# Recognizing a helical surface on an alpha/beta hydrolase

A protein surface that sets acidic side chains beside a large aromatic ring poses a double problem. A partner must cover the ring without leaving the neighboring carboxylates short of water or polar contacts. Here that surface is a largely helical site on an alpha/beta hydrolase from Mycobacteriales, and the binder is a nanobody. All structures and binding effects described are model predictions, not experimental findings.

Target sequence: MYLAEFVAPGPLTDDIADELSWKTAEFTSRIVLIVHGRRVGAQCLSLCWKELKIRRGTAVAVTTDRGFHPPDLEDRRALKEFTELFQTLTARR

Starting nanobody: EVQLVESGGGLVQTGDSLRLSCAASGSDAWLYSLAWFRQAPGKQRELVARVTSTGAAYYADFAKVRFTISRDTAKQTVYLQMSSLRPEDTAVYYCAVLVGFEFYWGQGTQVTVSS

Structure prediction before any mutation:
């Protein structure tokens, strides 16, 4: 299992949440978002993002595991690409 | 359960245009957001374009100029219009939908672009 922690540059929107949910579809890895002590499958963001109350300064953690294209390397790639996209999209105003 | 069927693939030449179709069946209001992905041999599956339930479209950088995604809600069909095709566009193209928190995938349609 791999872990990244960061501070959200800004809030989610419907469009950002939808894009992040679809980003998970590029990987076989299980991608989990941890915010305010809650654990949420990242693919669920399009449905649940409002309830997570993410804004600039919110602590965010992401974990990846169970990737098999190939094992371990995919989980590291998924972690990197998902967290970079999250930060890029939420840094836009 | 949702079923997706892609069609419209084939062998074409560099510079040609091609229109892919994805018919959705066994679904209702849950088909809010749909996308096209592609996977070339030996490469990771990558997003080509996605379209929201309201018709807003988003594209990967390589697709922004040459490809157009659209949807016909009445027919539960999503399209990918591809123009100025290049050999690097050769791939199996997959339609996908996110219903709730699950992705549903079609079987794919092969696009082959010869030089």
């Amino acid at each position: 299992m791999y872990l990244a922690e960061f501070v959200a540059p800004g809030p989610l929107t419907d469009d950002i949440a939808d894009e992040l949910s679809w980003k998970t579809a590029e990987f076989t890895s299980r991608i989990v978002l941890i915010v305010h002590g809650r654990r949420v499958g990242a693919q669920c963001l399009s449905l649940c993002w409002k309830e997570l109350k993410i804004r600039r300064g919110t602590a965010v953690a992401v974990t990846t595991d169970r990737g098999f294209h190939p094992p371990d390397l995919e989980d590291r790639r998924a972690l990197k690409e998902f967290t970079e996209l999250f930060q890029t999209l939420t840094a836009r105003r | 359960e949702v079923q997706l069927v892609e069609s419209g693939g084939g062998l074409v030449q560099t510079g040609d245009s091609l229109r892919l179709s994805c018919a959705a069946s066994g679904s209702d209001a849950w088909l809010y957001s749909l996308a096209w992905f592609r996977q070339a041999p030996g490469k990771q599956r990558e997003l080509v374009a996605r379209v929201t339930s309201t018709g807003a479209a988003y594209y990967a950088d390589f697709a922004k100029v040459r490809f157009t995604i659209s949807r016909d809600t009445a027919k539960q069909t999503v399209y990918l219009q591809m123009s100025s095709l290049r050999p690097e566009d050769t791939a199996v193209y997959y339609c996908a939908v996110l219903v709730g928190f699950e992705f549903y995938w079609g079987q794919g349609t092969q696009v082959t672009v010869s030089s």

Residues are numbered sequentially along each chain, not by an antibody scheme.

At the outset, the target's Trp22 is surrounded by the binder's Ala35, Phe37, Arg50, Ala96, Leu98 and Phe103. The binder's Ser33 hydrogen-bonds to target Asp18 and Trp22, and its Arg50 forms salt bridges with target Asp18 and Glu19. Every replacement is in the binder, and each variant is made from the best design so far, called the working design.

## Leu34Ile + Arg50Phe

Leu34Ile + Arg50Phe is predicted to reduce affinity sharply relative to the starting design. No reliable binding pose emerges. Leu34 only grazes target Trp22, whereas Arg50 in CDR2 pairs with target Asp18 and Glu19. A phenyl ring cannot complement those carboxylates, a plausible cause, though neither replacement is tested alone.

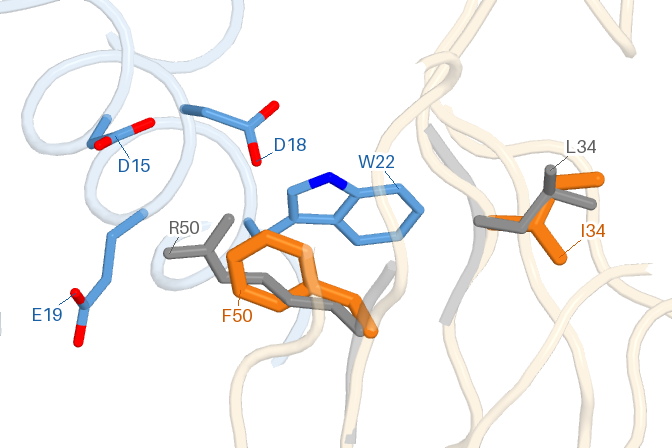
Arg50Phe + Leu34Ile laid onto the earlier pose near target Asp18, Glu19 and Trp22, with old side chains gray, new ones orange and target residues blue. Dashes in these pictures mark polar contacts in a single prediction; only those that persist from model to model count as bonds in the text.

## Phe101Ala

In the Phe101Ala variant, predicted recognition of the target improves, and this becomes the working design. Both side chains at this CDR3 position rest against target Cys44. A methyl group appears sufficient there, although the contacts do not explain why it is preferred.

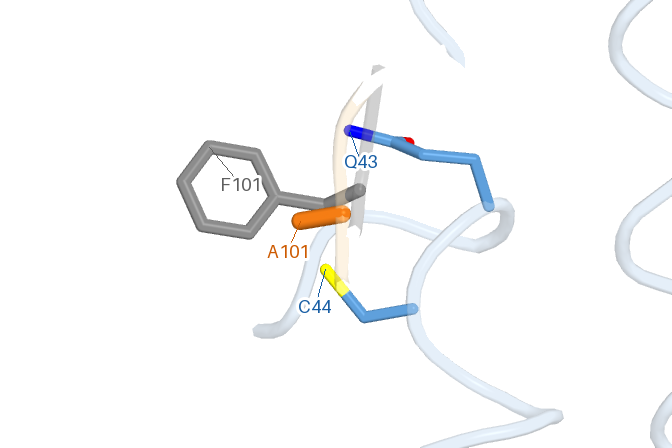
Phe101Ala beside target Gln43 and Cys44.

## Arg50Tyr + Leu98Gly + Gly100Glu + Phe103Leu

This variant's computed affinity is far lower than the working design's, and no convincing complex forms. The replacements remove the charge of Arg50, shrink CDR3 side chains that cover target Trp22, and put a carboxylate where Gly100 skims target Gln43, Ser46 and Leu47. Any of these could contribute.

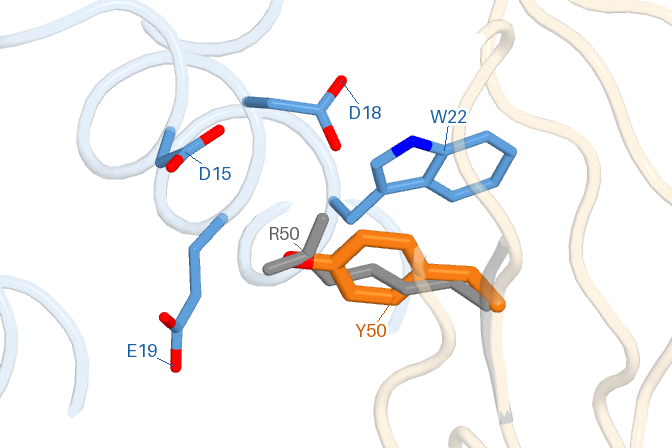
Arg50Tyr superimposed on the earlier pose, near target Asp18, Glu19 and Trp22.

## Leu98Phe

Leu98Phe is predicted to leave affinity about the same, and is not adopted. The ring keeps leucine's contact with target Trp22 and extends to target Gln43 and Leu47, while the binder's own Leu47 gains a backbone hydrogen bond to target Glu26. However, Ser33 loses its hydrogen bonds and Arg50 its salt bridge with target Glu19. Gains and losses may roughly cancel.

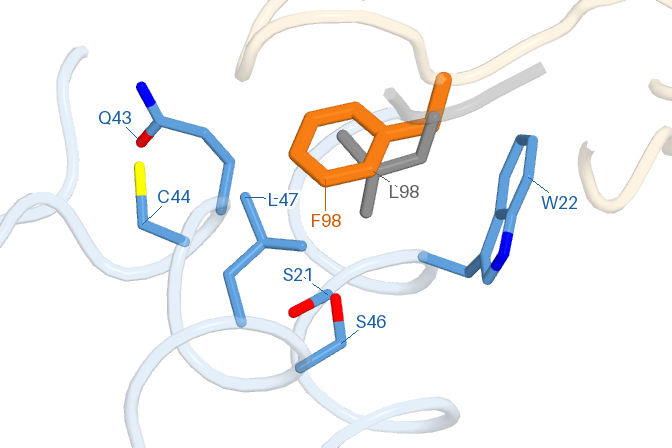
Leu98Phe among target Trp22, Gln43 and Leu47.

## Tyr58Arg + Leu98Trp

With Tyr58Arg + Leu98Trp, modelled recognition is much poorer than in the working design. The nanobody binds in a different pose. In CDR2, where tyrosine only brushed target Asp15, Arg58 forms salt bridges with Asp15, Asp18 and Glu19. Trp98 leaves target Trp22 for Val40, Leu47, Cys48 and Glu51. New ion pairs apparently do not make up for the original arrangement.

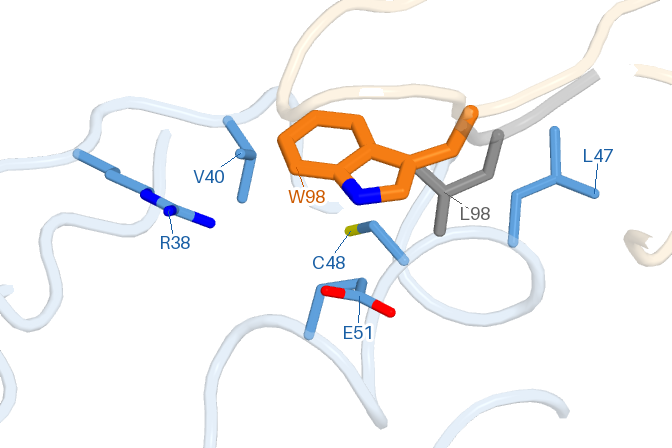
Leu98Trp near target Val40, Leu47, Cys48 and Glu51, with the old binder laid onto the new pose.

## Ala35Met + Phe103Tyr

The expected affinity of Ala35Met + Phe103Tyr is far lower, with no dependable pose. In the working design, Ala35 of CDR1 lies against target Trp22, and Phe103 against target Trp22, Ala25 and Gln43. A longer chain and an added hydroxyl could each crowd this close packing.

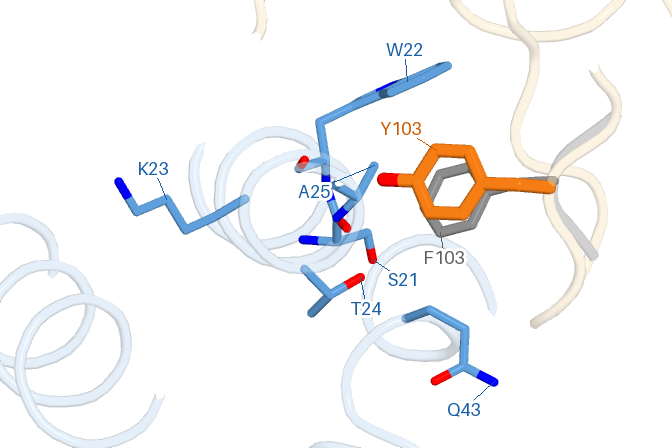
Phe103Tyr placed on the earlier pose beside target Trp22, Ala25 and Gln43.

## Leu34Met + Glu102Thr

Leu34Met + Glu102Thr is predicted to enhance affinity, and both replacements are carried forward. Position 34 in CDR1 still only grazes target Trp22, and position 102 in CDR3 makes no lasting contact before or after. The contacts therefore offer no explanation. Removing a negative charge may help near an acidic site, but this remains conjecture.

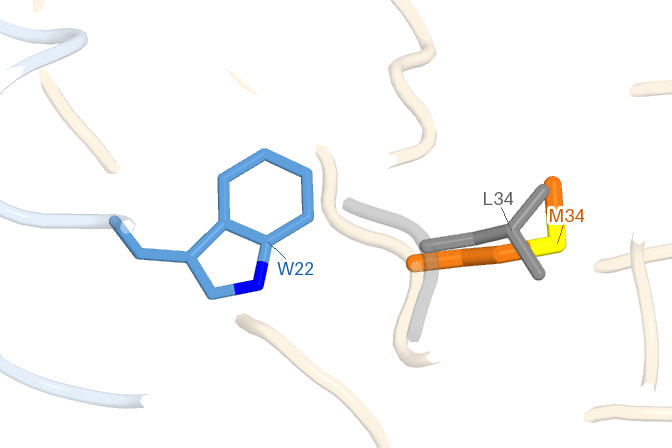
Leu34Met near target Trp22.

## Ala96Val

In the Ala96Val variant, predicted recognition is about equal to that of the working design, which stays unchanged. Valine, like alanine, meets target Trp22 from CDR3. The binder's Ser33 gains packing on that ring, while its Gln44 loses packing on target Glu26. The small branched side chain seems tolerated without benefit.

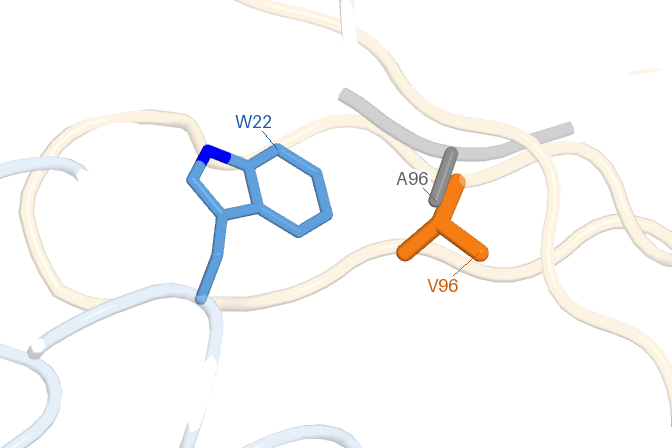
Ala96Val against target Trp22.

## Leu98Phe alongside Met34 and Thr102

On this background, the computed affinity of Leu98Phe is lower, and leucine stays. Phenylalanine now packs only on target Trp22. Ser33 again loses its hydrogen bonds, and the binder's Gln44 loses its bond to the backbone of target Glu26. New contacts from Ser33 to Trp22 and from the binder's Leu47 backbone to Glu26 seem insufficient compensation.

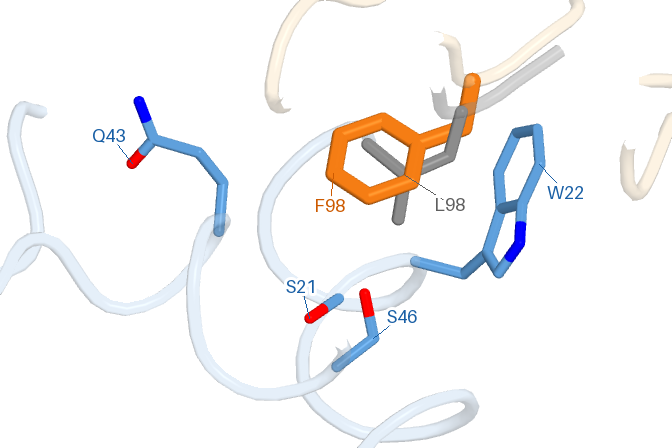
Leu98Phe with target Ser21, Trp22, Gln43 and Ser46.

## Ala96Met + Leu98Met

Ala96Met + Leu98Met is predicted to reduce affinity greatly. Both methionines contact target Trp22, and Met98 also reaches target Ser21. Yet Ser33 trades its hydrogen bonds for simple packing, and the binder's Gln44 no longer packs on target Glu26. Two long, flexible chains may fit poorly around the same ring.

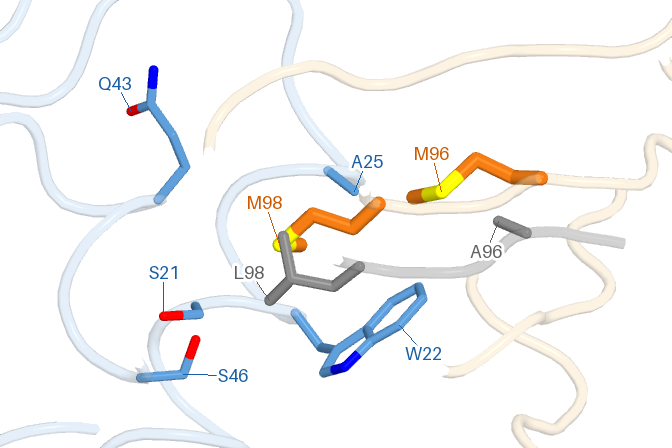
Ala96Met + Leu98Met around target Ser21 and Trp22.

## Ser33Ala + Leu98Ile

In the Ser33Ala + Leu98Ile variant, modelled recognition is poorer than in the working design. Both new side chains touch target Trp22, but alanine in CDR1 cannot make serine's hydrogen bonds, and Arg50 loses its salt bridge with target Asp18. Gains at target Arg77 and Glu26, through the binder's Gln44 and Leu47, apparently do not offset the changes.

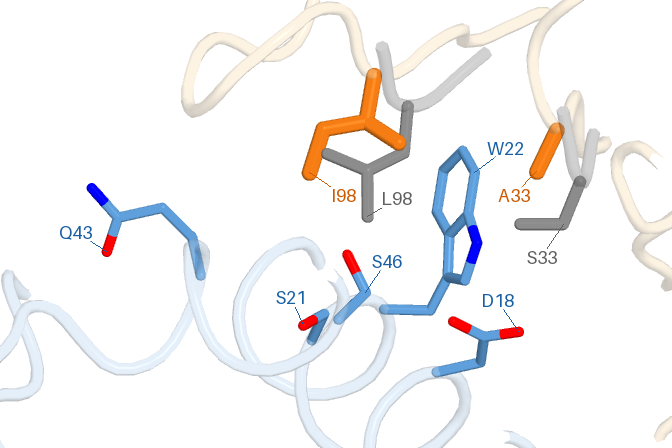
Ser33Ala + Leu98Ile near target Asp18 and Trp22.

## Trp30Gly + Leu31Ser + Ser33Pro + Leu98Phe

This variant's predicted affinity is higher, and it becomes the working design. Positions 30 and 31 in CDR1 have no stable target contact before or after. Pro33 packs on target Trp22 in place of serine's hydrogen bonds, and Phe98 keeps leucine's contact with that ring. The binder's Tyr58 gains a hydrogen bond to target Asp15, and its Leu47 a backbone bond to target Glu26. Arg50 packs on target Asp18 but loses that salt bridge and its packing on Glu19.

The polar contacts to Asp18 thus appear dispensable in this setting. A reshaped CDR1 may suit Phe98, which gave no gain alone, but no single replacement can be credited.

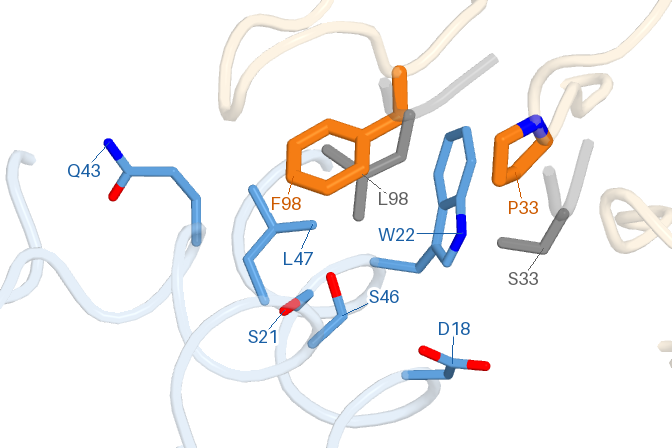
Ser33Pro + Leu98Phe near target Asp18 and Trp22.

## Ala35Leu + Phe103Asn

Ala35Leu + Phe103Asn is predicted to weaken binding severely, leaving no credible pose. Leucine adds bulk where alanine already meets target Trp22, and asparagine substitutes a small polar amide for the ring covering target Trp22 and Ala25. Crowding and lost nonpolar contact are both plausible.

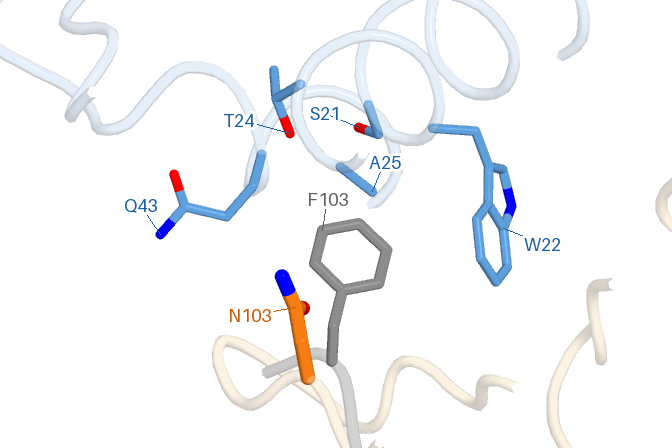
Phe103Asn overlaid on the earlier pose near target Trp22, Ala25 and Gln43.

## Arg50Pro + Phe98Arg

With Arg50Pro + Phe98Arg, computed recognition is much poorer than in the working design. Pro50 keeps contact with target Trp22 but not Asp18. Arg98 forms a salt bridge with Asp18 and packs on target Ser21 and Trp22, while Tyr58 loses its hydrogen bond to target Asp15. Supplying the positive charge from CDR3 does not seem to compensate, and proline may also distort CDR2.

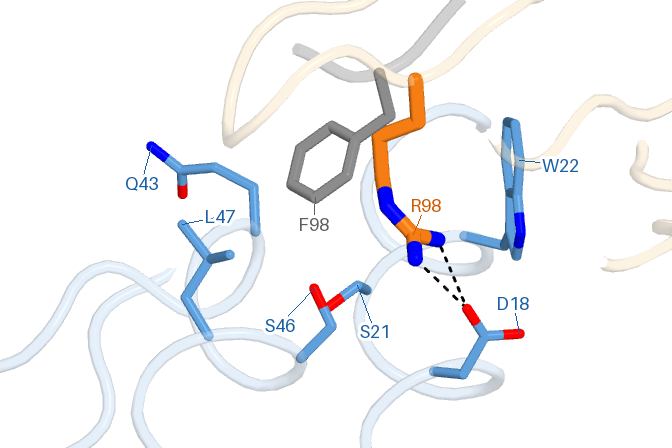
Phe98Arg beside target Asp18, Ser21 and Trp22.

## Arg50Lys + Phe103Val

The expected affinity of Arg50Lys + Phe103Val is far lower, and the complex has no well-defined pose. Lysine keeps the charge but lacks the flat guanidinium of Arg50, which packs on target Asp18 and Trp22. Valine offers less surface than Phe103 to target Trp22 and Ala25. Either loss could matter.

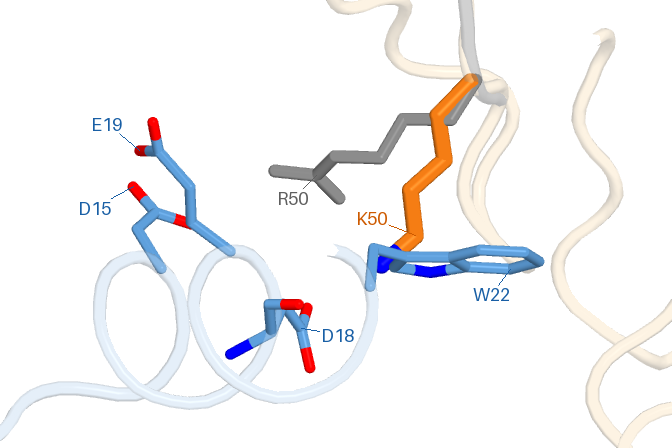
Arg50Lys mapped onto the earlier pose near target Asp18, Glu19 and Trp22.

## Tyr58Leu

Tyr58Leu is predicted to reduce affinity, so tyrosine stays. Its hydrogen bond to target Asp15 disappears, and leucine makes no persistent contact instead. This lone replacement suggests that the reach and hydroxyl of tyrosine suit the acidic edge of the site.

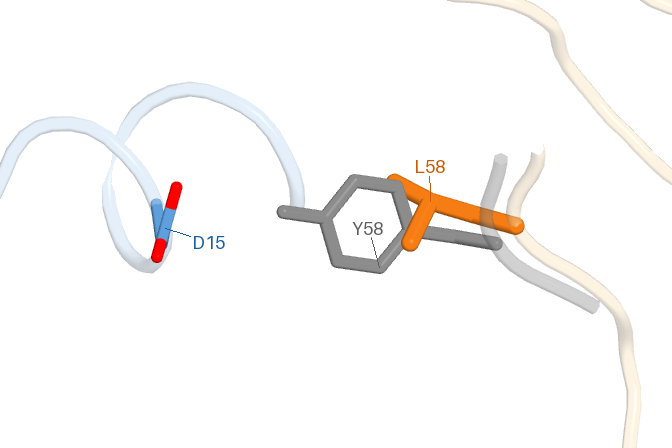
Tyr58Leu near target Asp15.

## Ala35Gly + Phe98Tyr

In the Ala35Gly + Phe98Tyr variant, predicted recognition improves over the working design, and both replacements are kept. Gly35 largely withdraws from target Trp22. Tyr98 keeps phenylalanine's contact with that ring, extends to target Ser46 and Leu47, and hydrogen-bonds to the backbone of target Gln43. The binder's Gln44 gains a hydrogen bond to target Glu74, while Ala101 and Phe103 pick up packing on target Cys44 and Ser21, respectively. The hydroxyl may anchor the ring while glycine makes room, but their contributions are not separated.

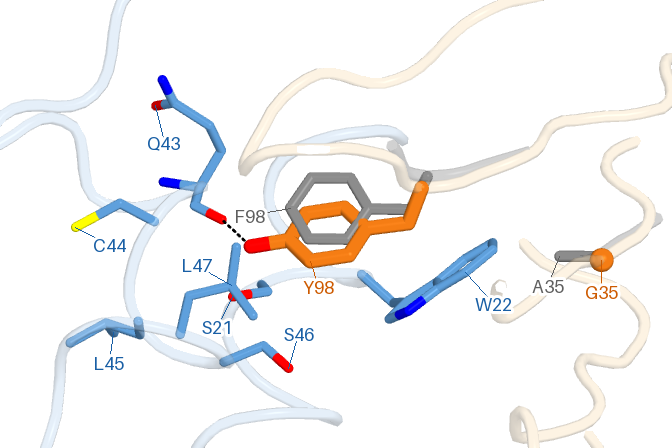
Ala35Gly + Phe98Tyr near target Trp22, Gln43, Ser46 and Leu47.

## The resulting design

This last variant is the best overall, with a confidently modelled interface and far better predicted binding than the starting nanobody. It carries Trp30Gly, Leu31Ser, Ser33Pro, Leu34Met, Ala35Gly, Leu98Tyr, Phe101Ala and Glu102Thr.

Final sequence: EVQLVESGGGLVQTGDSLRLSCAASGSDAGSYPMGWFRQAPGKQRELVARVTSTGAAYYADFAKVRFTISRDTAKQTVYLQMSSLRPEDTAVYYCAVYVGATFYWGQGTQVTVSS

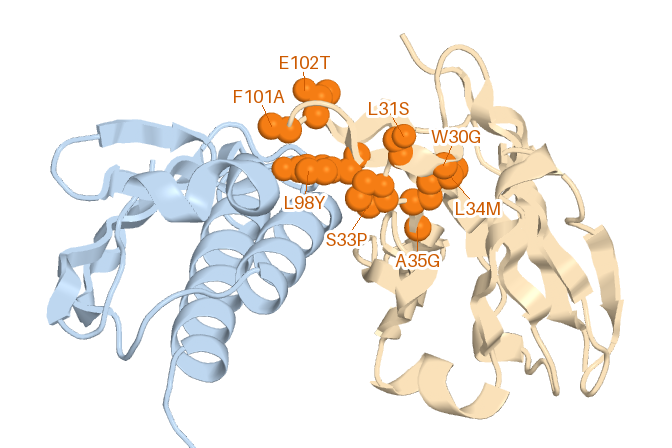
The final complex, with the target pale blue, the binder pale orange and side chains that differ from the start as orange spheres.

## What this target wants from a binder

The predictions favor close, largely aromatic coverage of target Trp22 and Ala25, provided by the binder's Phe37, Tyr98, Phe103 and Trp105. At position 98 they favor tyrosine, paired here with Gly35, whose ring can pack while its hydroxyl reaches the target backbone. Alanine suffices at position 101, against target Cys44.

At the acidic edge, the models favor the binder's Tyr58 bonded to target Asp15 and its Arg50 lying against target Asp18 and Trp22. On the framework side, the binder's Gln44, Arg45 and Leu47 hydrogen-bond to target Ala25, Glu26 and Glu74, often through backbone atoms.

The predictions argue against enlarging position 35, replacing Arg50 or Phe103, or placing methionines at both 96 and 98, although these warnings all come from combined replacements. New salt bridges do not guarantee better predicted binding, and a side chain near Trp22 is best judged together with its neighbors.